The starting design was a 126-residue nanobody lying against a largely helical face of a bacterial HigA family addiction module antitoxin.

Target: MRISQYQLAKAINVPARRINEIVHGKRAVTPDTGLRLSRYFGLSERFWLNLQMQYDLEVTKDSLQERLDSEVKPLSCHHSKWI

Starting nanobody: QVQLVESGGGLVQAGGSLRLSCAVSGRTSSTIAVGWFRQAPGKEREFVATILWRLGETLYADSVKGRFTISRDTAKNMVFLQMNSLKIEDTALYYCAVSQLRRSPLPFLVGSYDYWGQGTQVTVSS

Co-folded model of the target and the binder:
Amino acid sequence: MRISQYQLAKAINVPARRINEIVHGKRAVTPDTGLRLSRYFGLSERFWLNLQMQYDLEVTKDSLQERLDSEVKPLSCHHSKWI
Amino acid sequence: QVQLVESGGGLVQAGGSLRLSCAVSGRTSSTIAVGWFRQAPGKEREFVATILWRLGETLYADSVKGRFTISRDTAKNMVFLQMNSLKIEDTALYYCAVSQLRRSPLPFLVGSYDYWGQGTQVTVSS
Repeated sequence: MRISQYQLAKAINVPARRINEIVHGKRAVTPDTGLRLSRYFGLSERFWLNLQMQYDLEVTKDSLQERLDSEVKPLSCHHSKWI
Repeated sequence: QVQLVESGGGLVQAGGSLRLSCAVSGRTSSTIAVGWFRQAPGKEREFVATILWRLGETLYADSVKGRFTISRDTAKNMVFLQMNSLKIEDTALYYCAVSQLRRSPLPFLVGSYDYWGQGTQVTVSS
């Protein structure tokens, strides 16, 4: 698939700057943009939002993962008593 | 950290079929999408198909829709591209690529992919 950022922006009727910022990871795919992309590509309504959620999770893990173990303990992980 | 090895390329007559395979190894736990791209001589690398690893959702380039099918085997860490009704314009070096989806949320972009294989040649003759 070869389409310019400009052509994609025109095809889904959004500002070209929005597409550029999404391409570079500087702007999230919102529900509005996600629905437009899904309609254009013939995909499920949630395809692009699922990708955005996964993207946000992985970026967050890159910055938080090491601190998460020290700042948050699993519920009852240190206290085990079985019936 | 991730290694990718493509196979299954070759010479085939127009209208024929090939099945490409991609073995993914190394630190694969962060794999979000696996895609196929291709590059013909003198052209830029272009998107062919991608599959989301966990959910199995797929996206295809318009030029291959209905002819190519991407699939995966999560137990074997394998991705496949079944190519049917091959045309001369499908001649290219085909690359498998892995995205951890950390650079861009758009899986049809070359820049969204972190690891690349060496490529396997597909040549379609008349």

Numbering runs sequentially along each chain, without antibody conventions. All structures and binding changes here were computed, and none was measured in the lab.

CDR3 supplied most of the interface. Its Pro105, Leu106, Pro107 and Phe108 covered a hydrophobic patch including the target's Leu8, Ile22, Phe41, Trp48 and Leu51, while its Arg102 formed salt bridges with the target's Glu58 and Asp62. CDR2 lay over the target's Phe41, Leu43 and Phe47. Each step applied several swaps to the reference, the best design so far, initially this one.

Step 1 changed Leu59 to Phe, Pro107 to Asp and Phe108 to Arg, and the variant was predicted to bind more weakly than the reference. It had no reliable placement. All three original side chains touched the target's Trp48, so burying new charges there was plausibly costly.

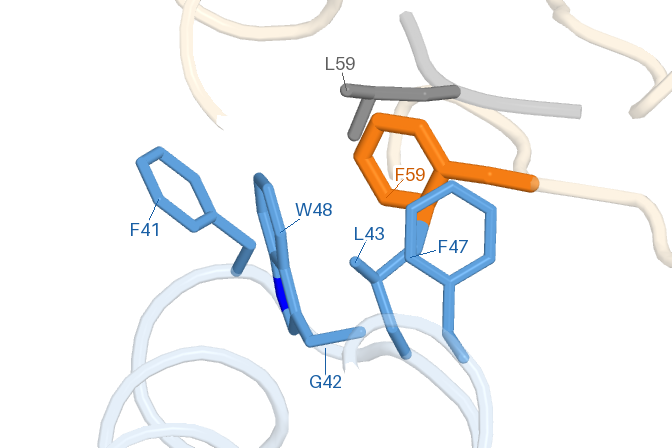
Leu59 to Phe near the target's Phe41, Leu43 and Trp48, with the old side chain gray, the new orange and target residues blue. Dashes in these pictures mark polar contacts in a single prediction; a bond that most other predictions lack is treated as absent in the text.

With Leu52 to Val and Leu101 to Pro in step 2, predicted affinity came out about even. Val52 still met the target's Phe47 and Leu51, while Pro101 moved to its Glu58 and Val59. The binder's Arg103 gained a backbone hydrogen bond to target Tyr55, perhaps offsetting Arg102's lost bridge to target Asp62. The reference stayed.

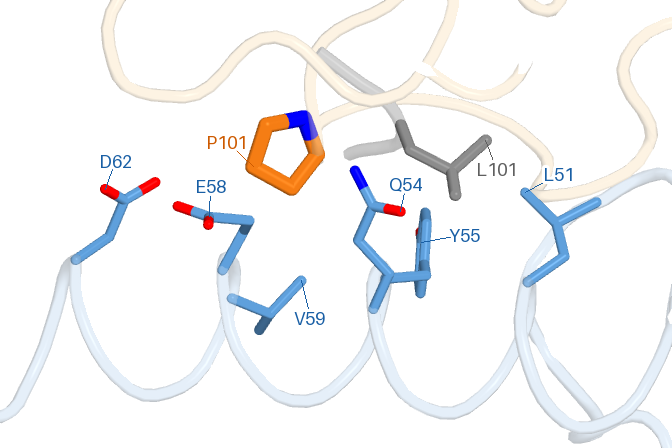
Leu101 to Pro beside the target's Tyr55, Glu58 and Val59.

Step 3 combined Ile32 to Gln, Leu59 to His and Phe108 to Gly, and expected affinity was compromised. The docking became uncertain. Glycine removed the ring that had met the target's Leu8, Phe41 and Trp48, which may have left a hole.

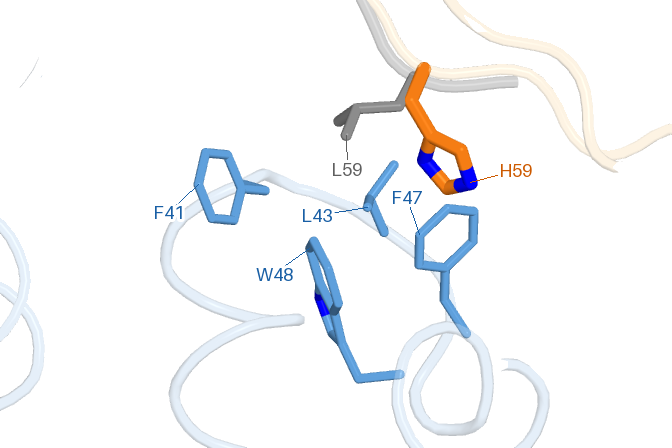
Leu59 to His, laid onto the earlier pose, near the target's Phe41 and Trp48.

Adopting step 4's Ile32 to Tyr, Leu59 to Ile and Leu109 to Val would loosen the predicted hold. No dependable complex emerged. The old residues had touched the target's Gln54, Phe41 and Val23 respectively, and since the swaps kept much of their hydrophobicity, shape may have mattered.

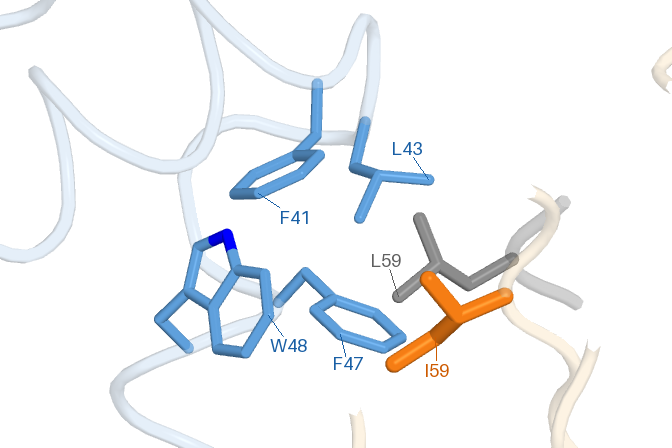
Leu59 to Ile among the target's Phe41, Leu43 and Trp48.

Step 5, with Leu59 to Tyr, Ser104 to Gly and Pro105 to Arg, gave weaker modelled binding and no settled position. Ser104 had hydrogen-bonded to the target's Val23 backbone, and Pro105 had rested on its Ile22 and Tyr55. Adding glycine while removing proline could have slackened the loop.

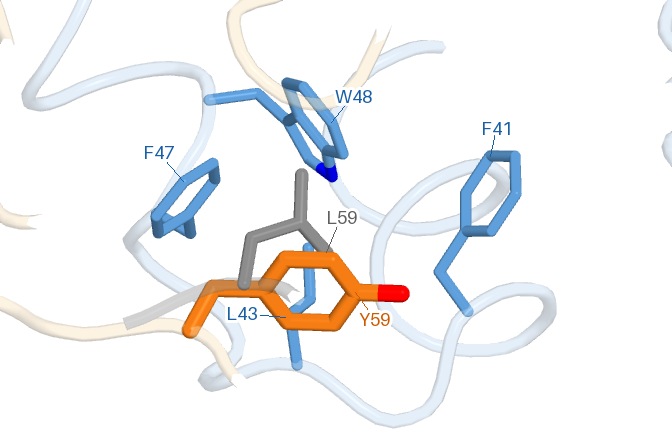
Leu59 to Tyr near the target's Phe41, Phe47 and Trp48.

For Leu52 to Phe, Leu59 to Met and Arg102 to Leu in step 6, computed affinity came out behind. The fit was unresolved. Leucine could not replace Arg102's bridges to the target's Glu58 and Asp62, though both CDR2 contacts near its aromatic residues had changed too.

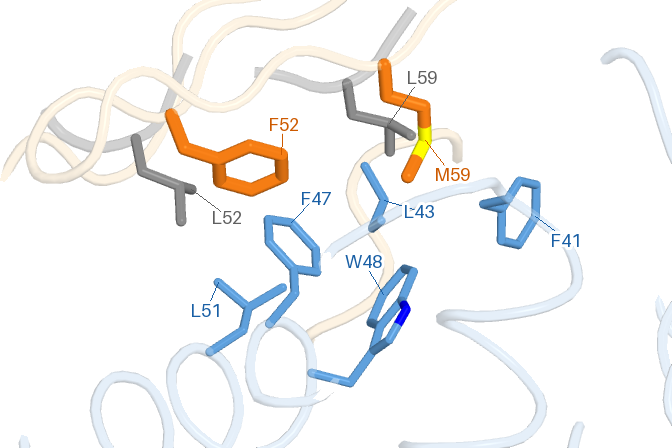
Leu59 to Met and Leu52 to Phe by the target's Phe47, Trp48 and Leu51.

Step 7 tried Leu101 to Phe, Arg102 to Lys and Ser104 to Arg, leaving predicted affinity roughly unaltered. Lys102 only grazed the target's Tyr55, but Phe101 reached its Glu58, Val59 and Asp62, and Arg104 lay along its Val23 and His24. Those contacts may have compensated for the missing salt bridges. The reference stayed.

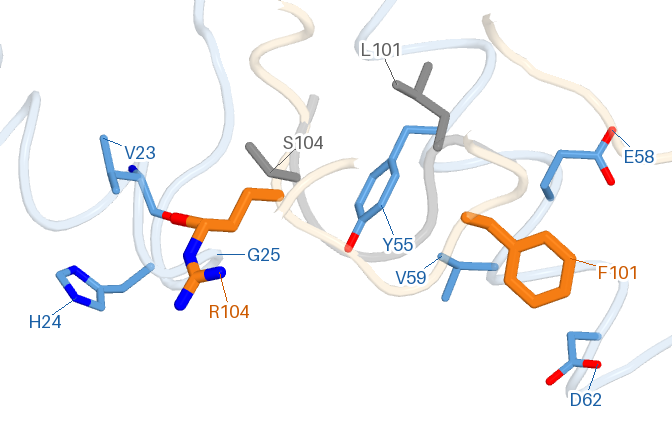
Leu101 to Phe and Ser104 to Arg with the target's Val23, His24, Glu58 and Asp62.

With step 8's Leu101 to Pro and Pro107 to Ile, the target was expected to be held far more tightly. Ile107 kept proline's contacts with the target's Trp48 and Leu51 and added its Phe47. Pro101 sat against target Tyr55 and Glu58, and the Arg103 backbone bond from step 2 returned. That earlier tie hints that Ile107 mattered, although Val52 clouded the comparison. This became the reference.

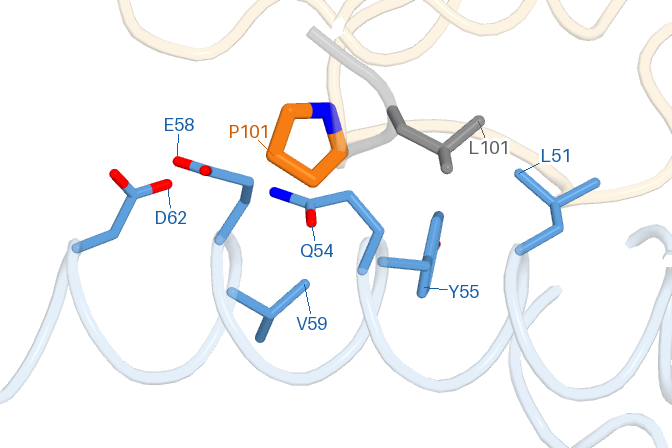
Leu101 to Pro near the target's Leu51, Tyr55 and Glu58.

Step 9 made Ser29 to Ala, Arg103 to Gln and Phe108 to Val, and predicted binding was much weaker. The nanobody could not be placed with confidence. Phe108 had spanned the target's Met1, Ile3, Leu8, Phe41 and Trp48, but any effect of shrinking it was inseparable from the other swaps.

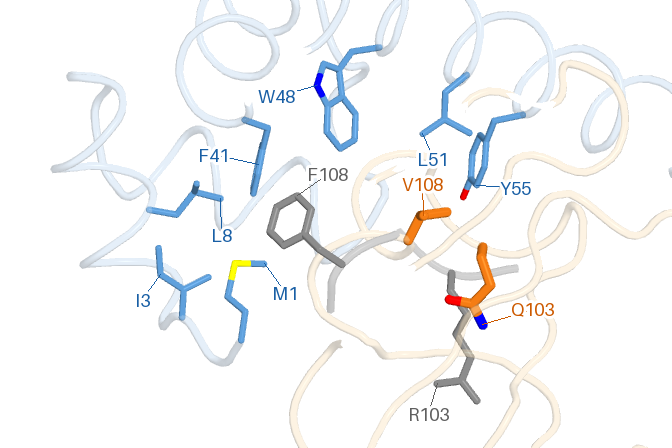
Phe108 to Val and Arg103 to Gln, laid onto the earlier pose, with the target's Phe41, Trp48 and Tyr55.

In step 10, Thr58 to Asn, Pro101 to Asp and Ile107 to Val put modelled affinity far behind. Position 58 remained marginal, while Val107 kept only the target's Leu51. Asp101 made no stable contact, possibly repelled by target Glu58, and the binder's backbone bond to target Tyr55 disappeared.

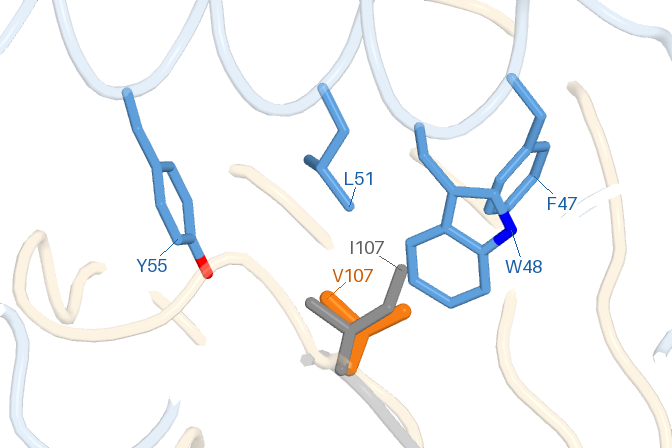
Ile107 to Val beside the target's Phe47, Trp48 and Leu51.

Step 11 brought Ser29 to His, Glu57 to Ser and Phe108 to Val, and expected affinity was badly compromised. No trustworthy arrangement resulted. Glu57 had leaned on the target's Phe47, so shortening it together with Phe108 may have removed too much contact.

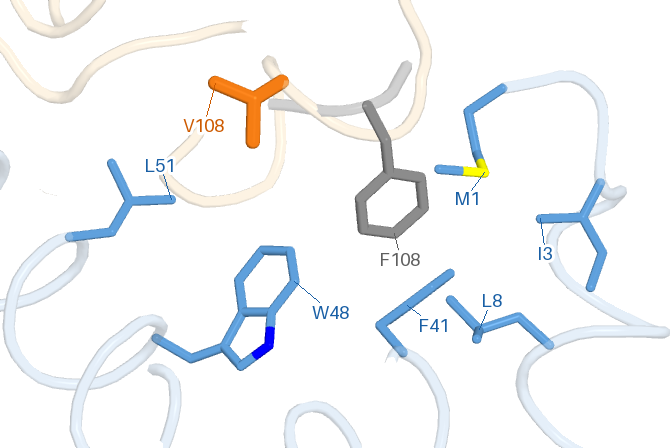
Phe108 to Val near the target's Leu8, Phe41 and Trp48.

Taking step 12's Glu57 to Asn, Val110 to Glu and Gly111 to Glu would tighten the predicted hold. Asn57 stayed against the target's Phe47. Positions 110 and 111 had made no steady contact, but Glu110 now formed a salt bridge with target Arg2, and Glu111 brushed target Gln5. The charge pairing plausibly helped, and all three swaps entered the reference.

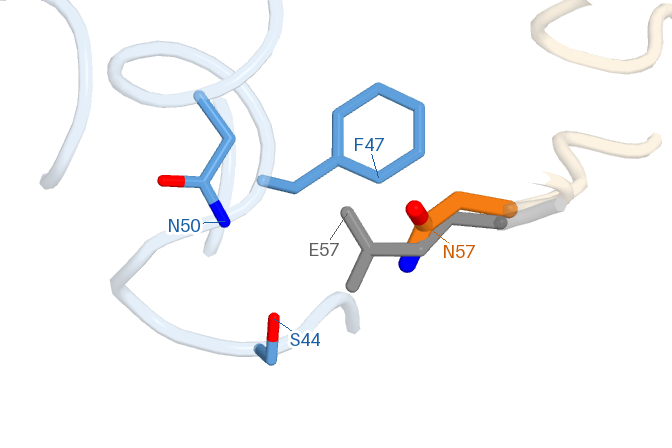
Glu57 to Asn by the target's Ser44, Phe47 and Asn50.

Step 13, with Ser29 to Thr, Arg103 to Asp and Ile107 to Tyr, was computed to bind far more weakly. Its position was left in doubt. Tyrosine may have been too large for Ile107's place against the target's Phe47, Trp48 and Leu51, and Asp103 brought negative charge toward an acidic helix.

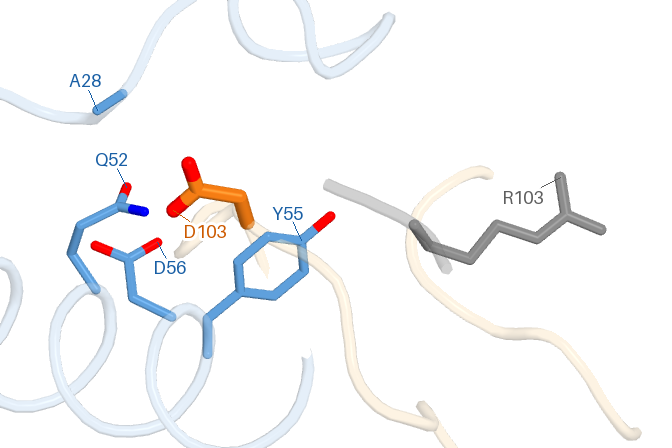
Arg103 to Asp, laid onto the earlier pose, near the target's Tyr55 and Asp56.

For Arg103 to Met, Ser104 to Ile and Leu106 to Trp in step 14, predicted affinity fell far behind. There was no convincing docking. Ser104 and Leu106 had sat against the target's Val23 and Ile22, where the added bulk may not have fitted.

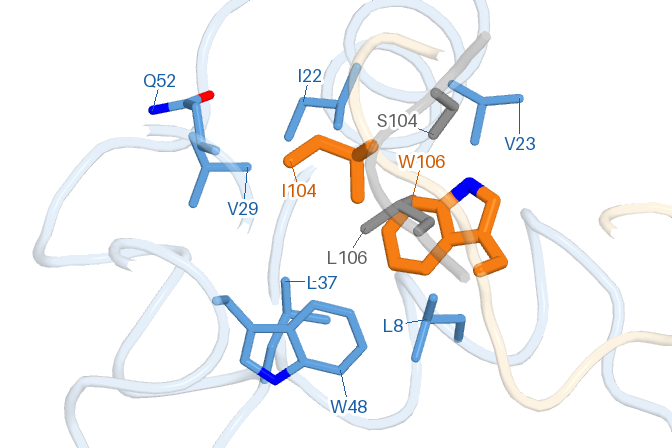
Leu106 to Trp and Ser104 to Ile with the target's Ile22, Val23 and Trp48.

Step 15 paired Leu55 to Ile with Arg103 to Leu, and modelled affinity was heavily compromised. Ile55 lost leucine's contact with the target's Asn50, while Leu103 kept the backbone bond to its Tyr55. These small contact changes hardly explained so large a drop.

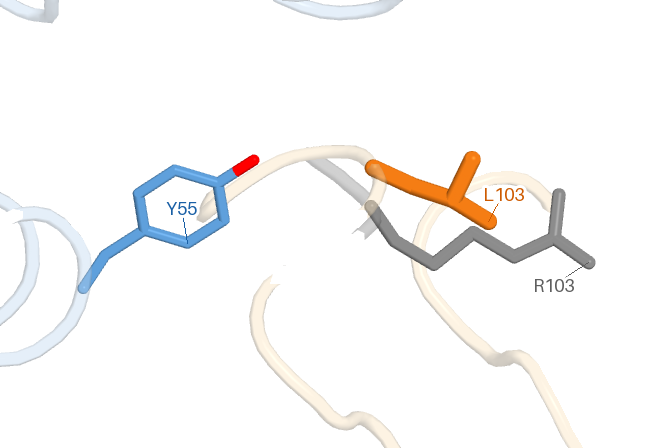
Arg103 to Leu beside the target's Tyr55.

With Ile32 to Thr, Leu59 to Phe and Leu106 to Gln in step 16, the expected hold was weaker. The nanobody shifted. Gln106 touched the target's Ile22, Val23 and Trp48, but Thr32 lost its Gln54 and Glu58, and Phe59 traded its Phe41 and Trp48 for Phe47. The binder's Leu55 and Asn57 also lost contact, suggesting a poorer CDR2 fit.

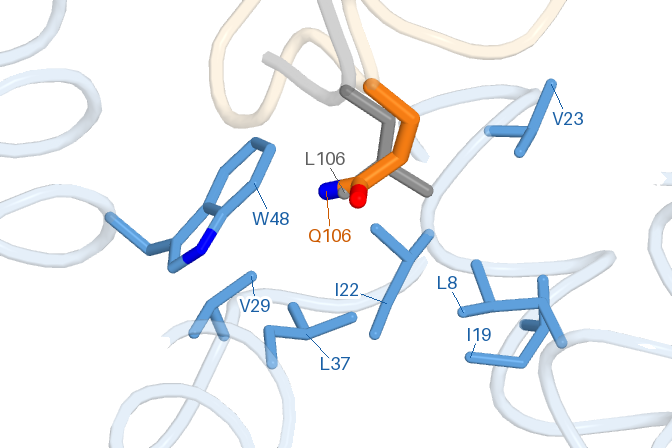
Leu106 to Gln among the target's Ile22, Val23 and Trp48.

Step 17 made Ile32 to Arg, Arg103 to Ser and Phe108 to Val, and the variant was predicted to bind tighter. Arg32 and Ser103 touched the target only lightly, and Val108 kept just its Leu8 and Phe41. Elsewhere, the binder's Arg102 regained its bridge to target Asp62, Leu59 reached target Phe47 and Pro105 met target Gln52. The benefit may have come from the interface resettling, and Val108 evidently could be accommodated despite steps 9 and 11. This became the reference.

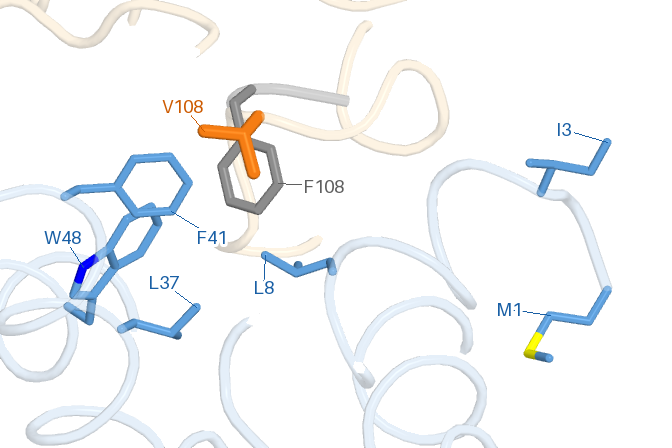
Phe108 to Val by the target's Leu8, Leu37 and Phe41.

In step 18, Val108 to Tyr and Glu111 to Ile left computed affinity far behind. Tyr108 added the target's Met1 and Trp48, but the binder's Ile107 lost that tryptophan. Glu111 had by then been bridging to target Arg2 and hydrogen-bonding to target Gln5, whereas Ile111 touched only target Val23. Losing those polar links probably contributed.

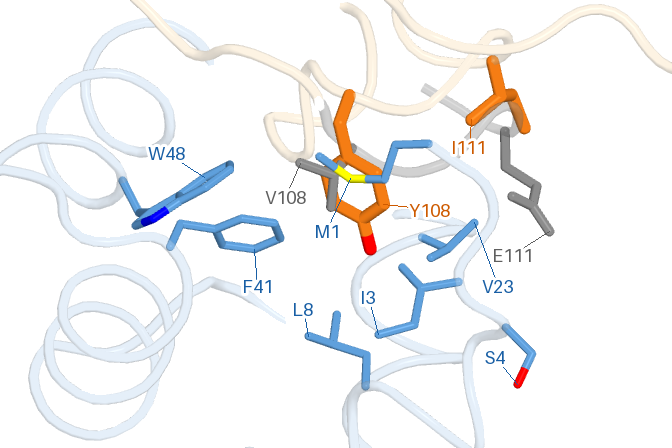
Val108 to Tyr and Glu111 to Ile with the target's Val23, Phe41 and Trp48.

Step 19 tried Leu52 to Pro, Ser103 to Tyr and Val108 to Gln, and predicted affinity was severely compromised. No clear binding position emerged. Proline may have distorted CDR2 where Leu52 met the target's Phe47, while Gln108 put a polar group against its Leu8 and Phe41.

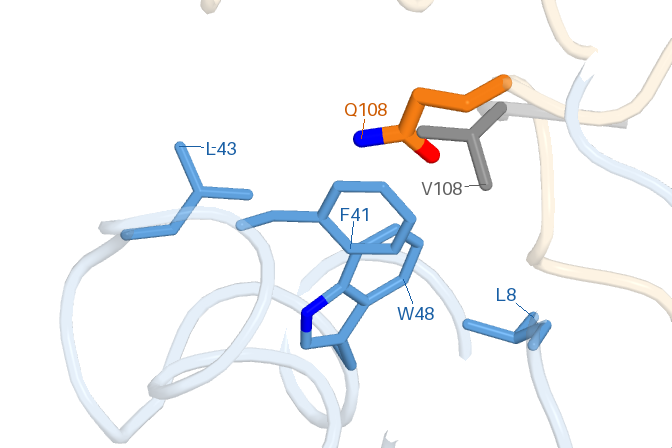
Val108 to Gln near the target's Leu8, Phe41 and Trp48.

The best design overall was that of step 17, carrying the swaps from steps 8, 12 and 17. It had a confidently modelled interface and far better predicted binding than the start.

Final nanobody: QVQLVESGGGLVQAGGSLRLSCAVSGRTSSTRAVGWFRQAPGKEREFVATILWRLGNTLYADSVKGRFTISRDTAKNMVFLQMNSLKIEDTALYYCAVSQPRSSPLIVLEESYDYWGQGTQVTVSS

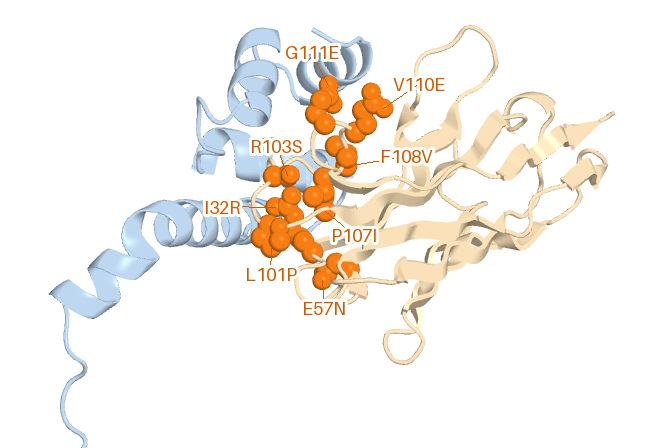
The whole final complex, target pale blue and binder pale orange, with side chains that differ from the start as orange spheres.

For this target, the predictions favored moderately sized hydrophobic side chains over the patch around its Phe41, Trp48 and Leu51: the binder's Leu59, Leu106, Ile107 and Val108, with Phe also workable at 108. Pro101 and Pro105 lay along the neighboring helix, and Leu52 and Asn57 covered target Phe47. At the edges, they favored complementary charges, with binder Glu110 and Glu111 facing target Arg2 and binder Arg102 facing target Asp62, although that last bridge was dispensable in some designs.

The predictions argued against charged or polar residues at binder positions 107 and 108, extra bulk at 106 and 107, an acid at 101 and a hydrophobic replacement for Glu111. Every variant that replaced Leu59 also fell behind. Because swaps always came in groups, these are patterns across designs, and no single residue's effect was established.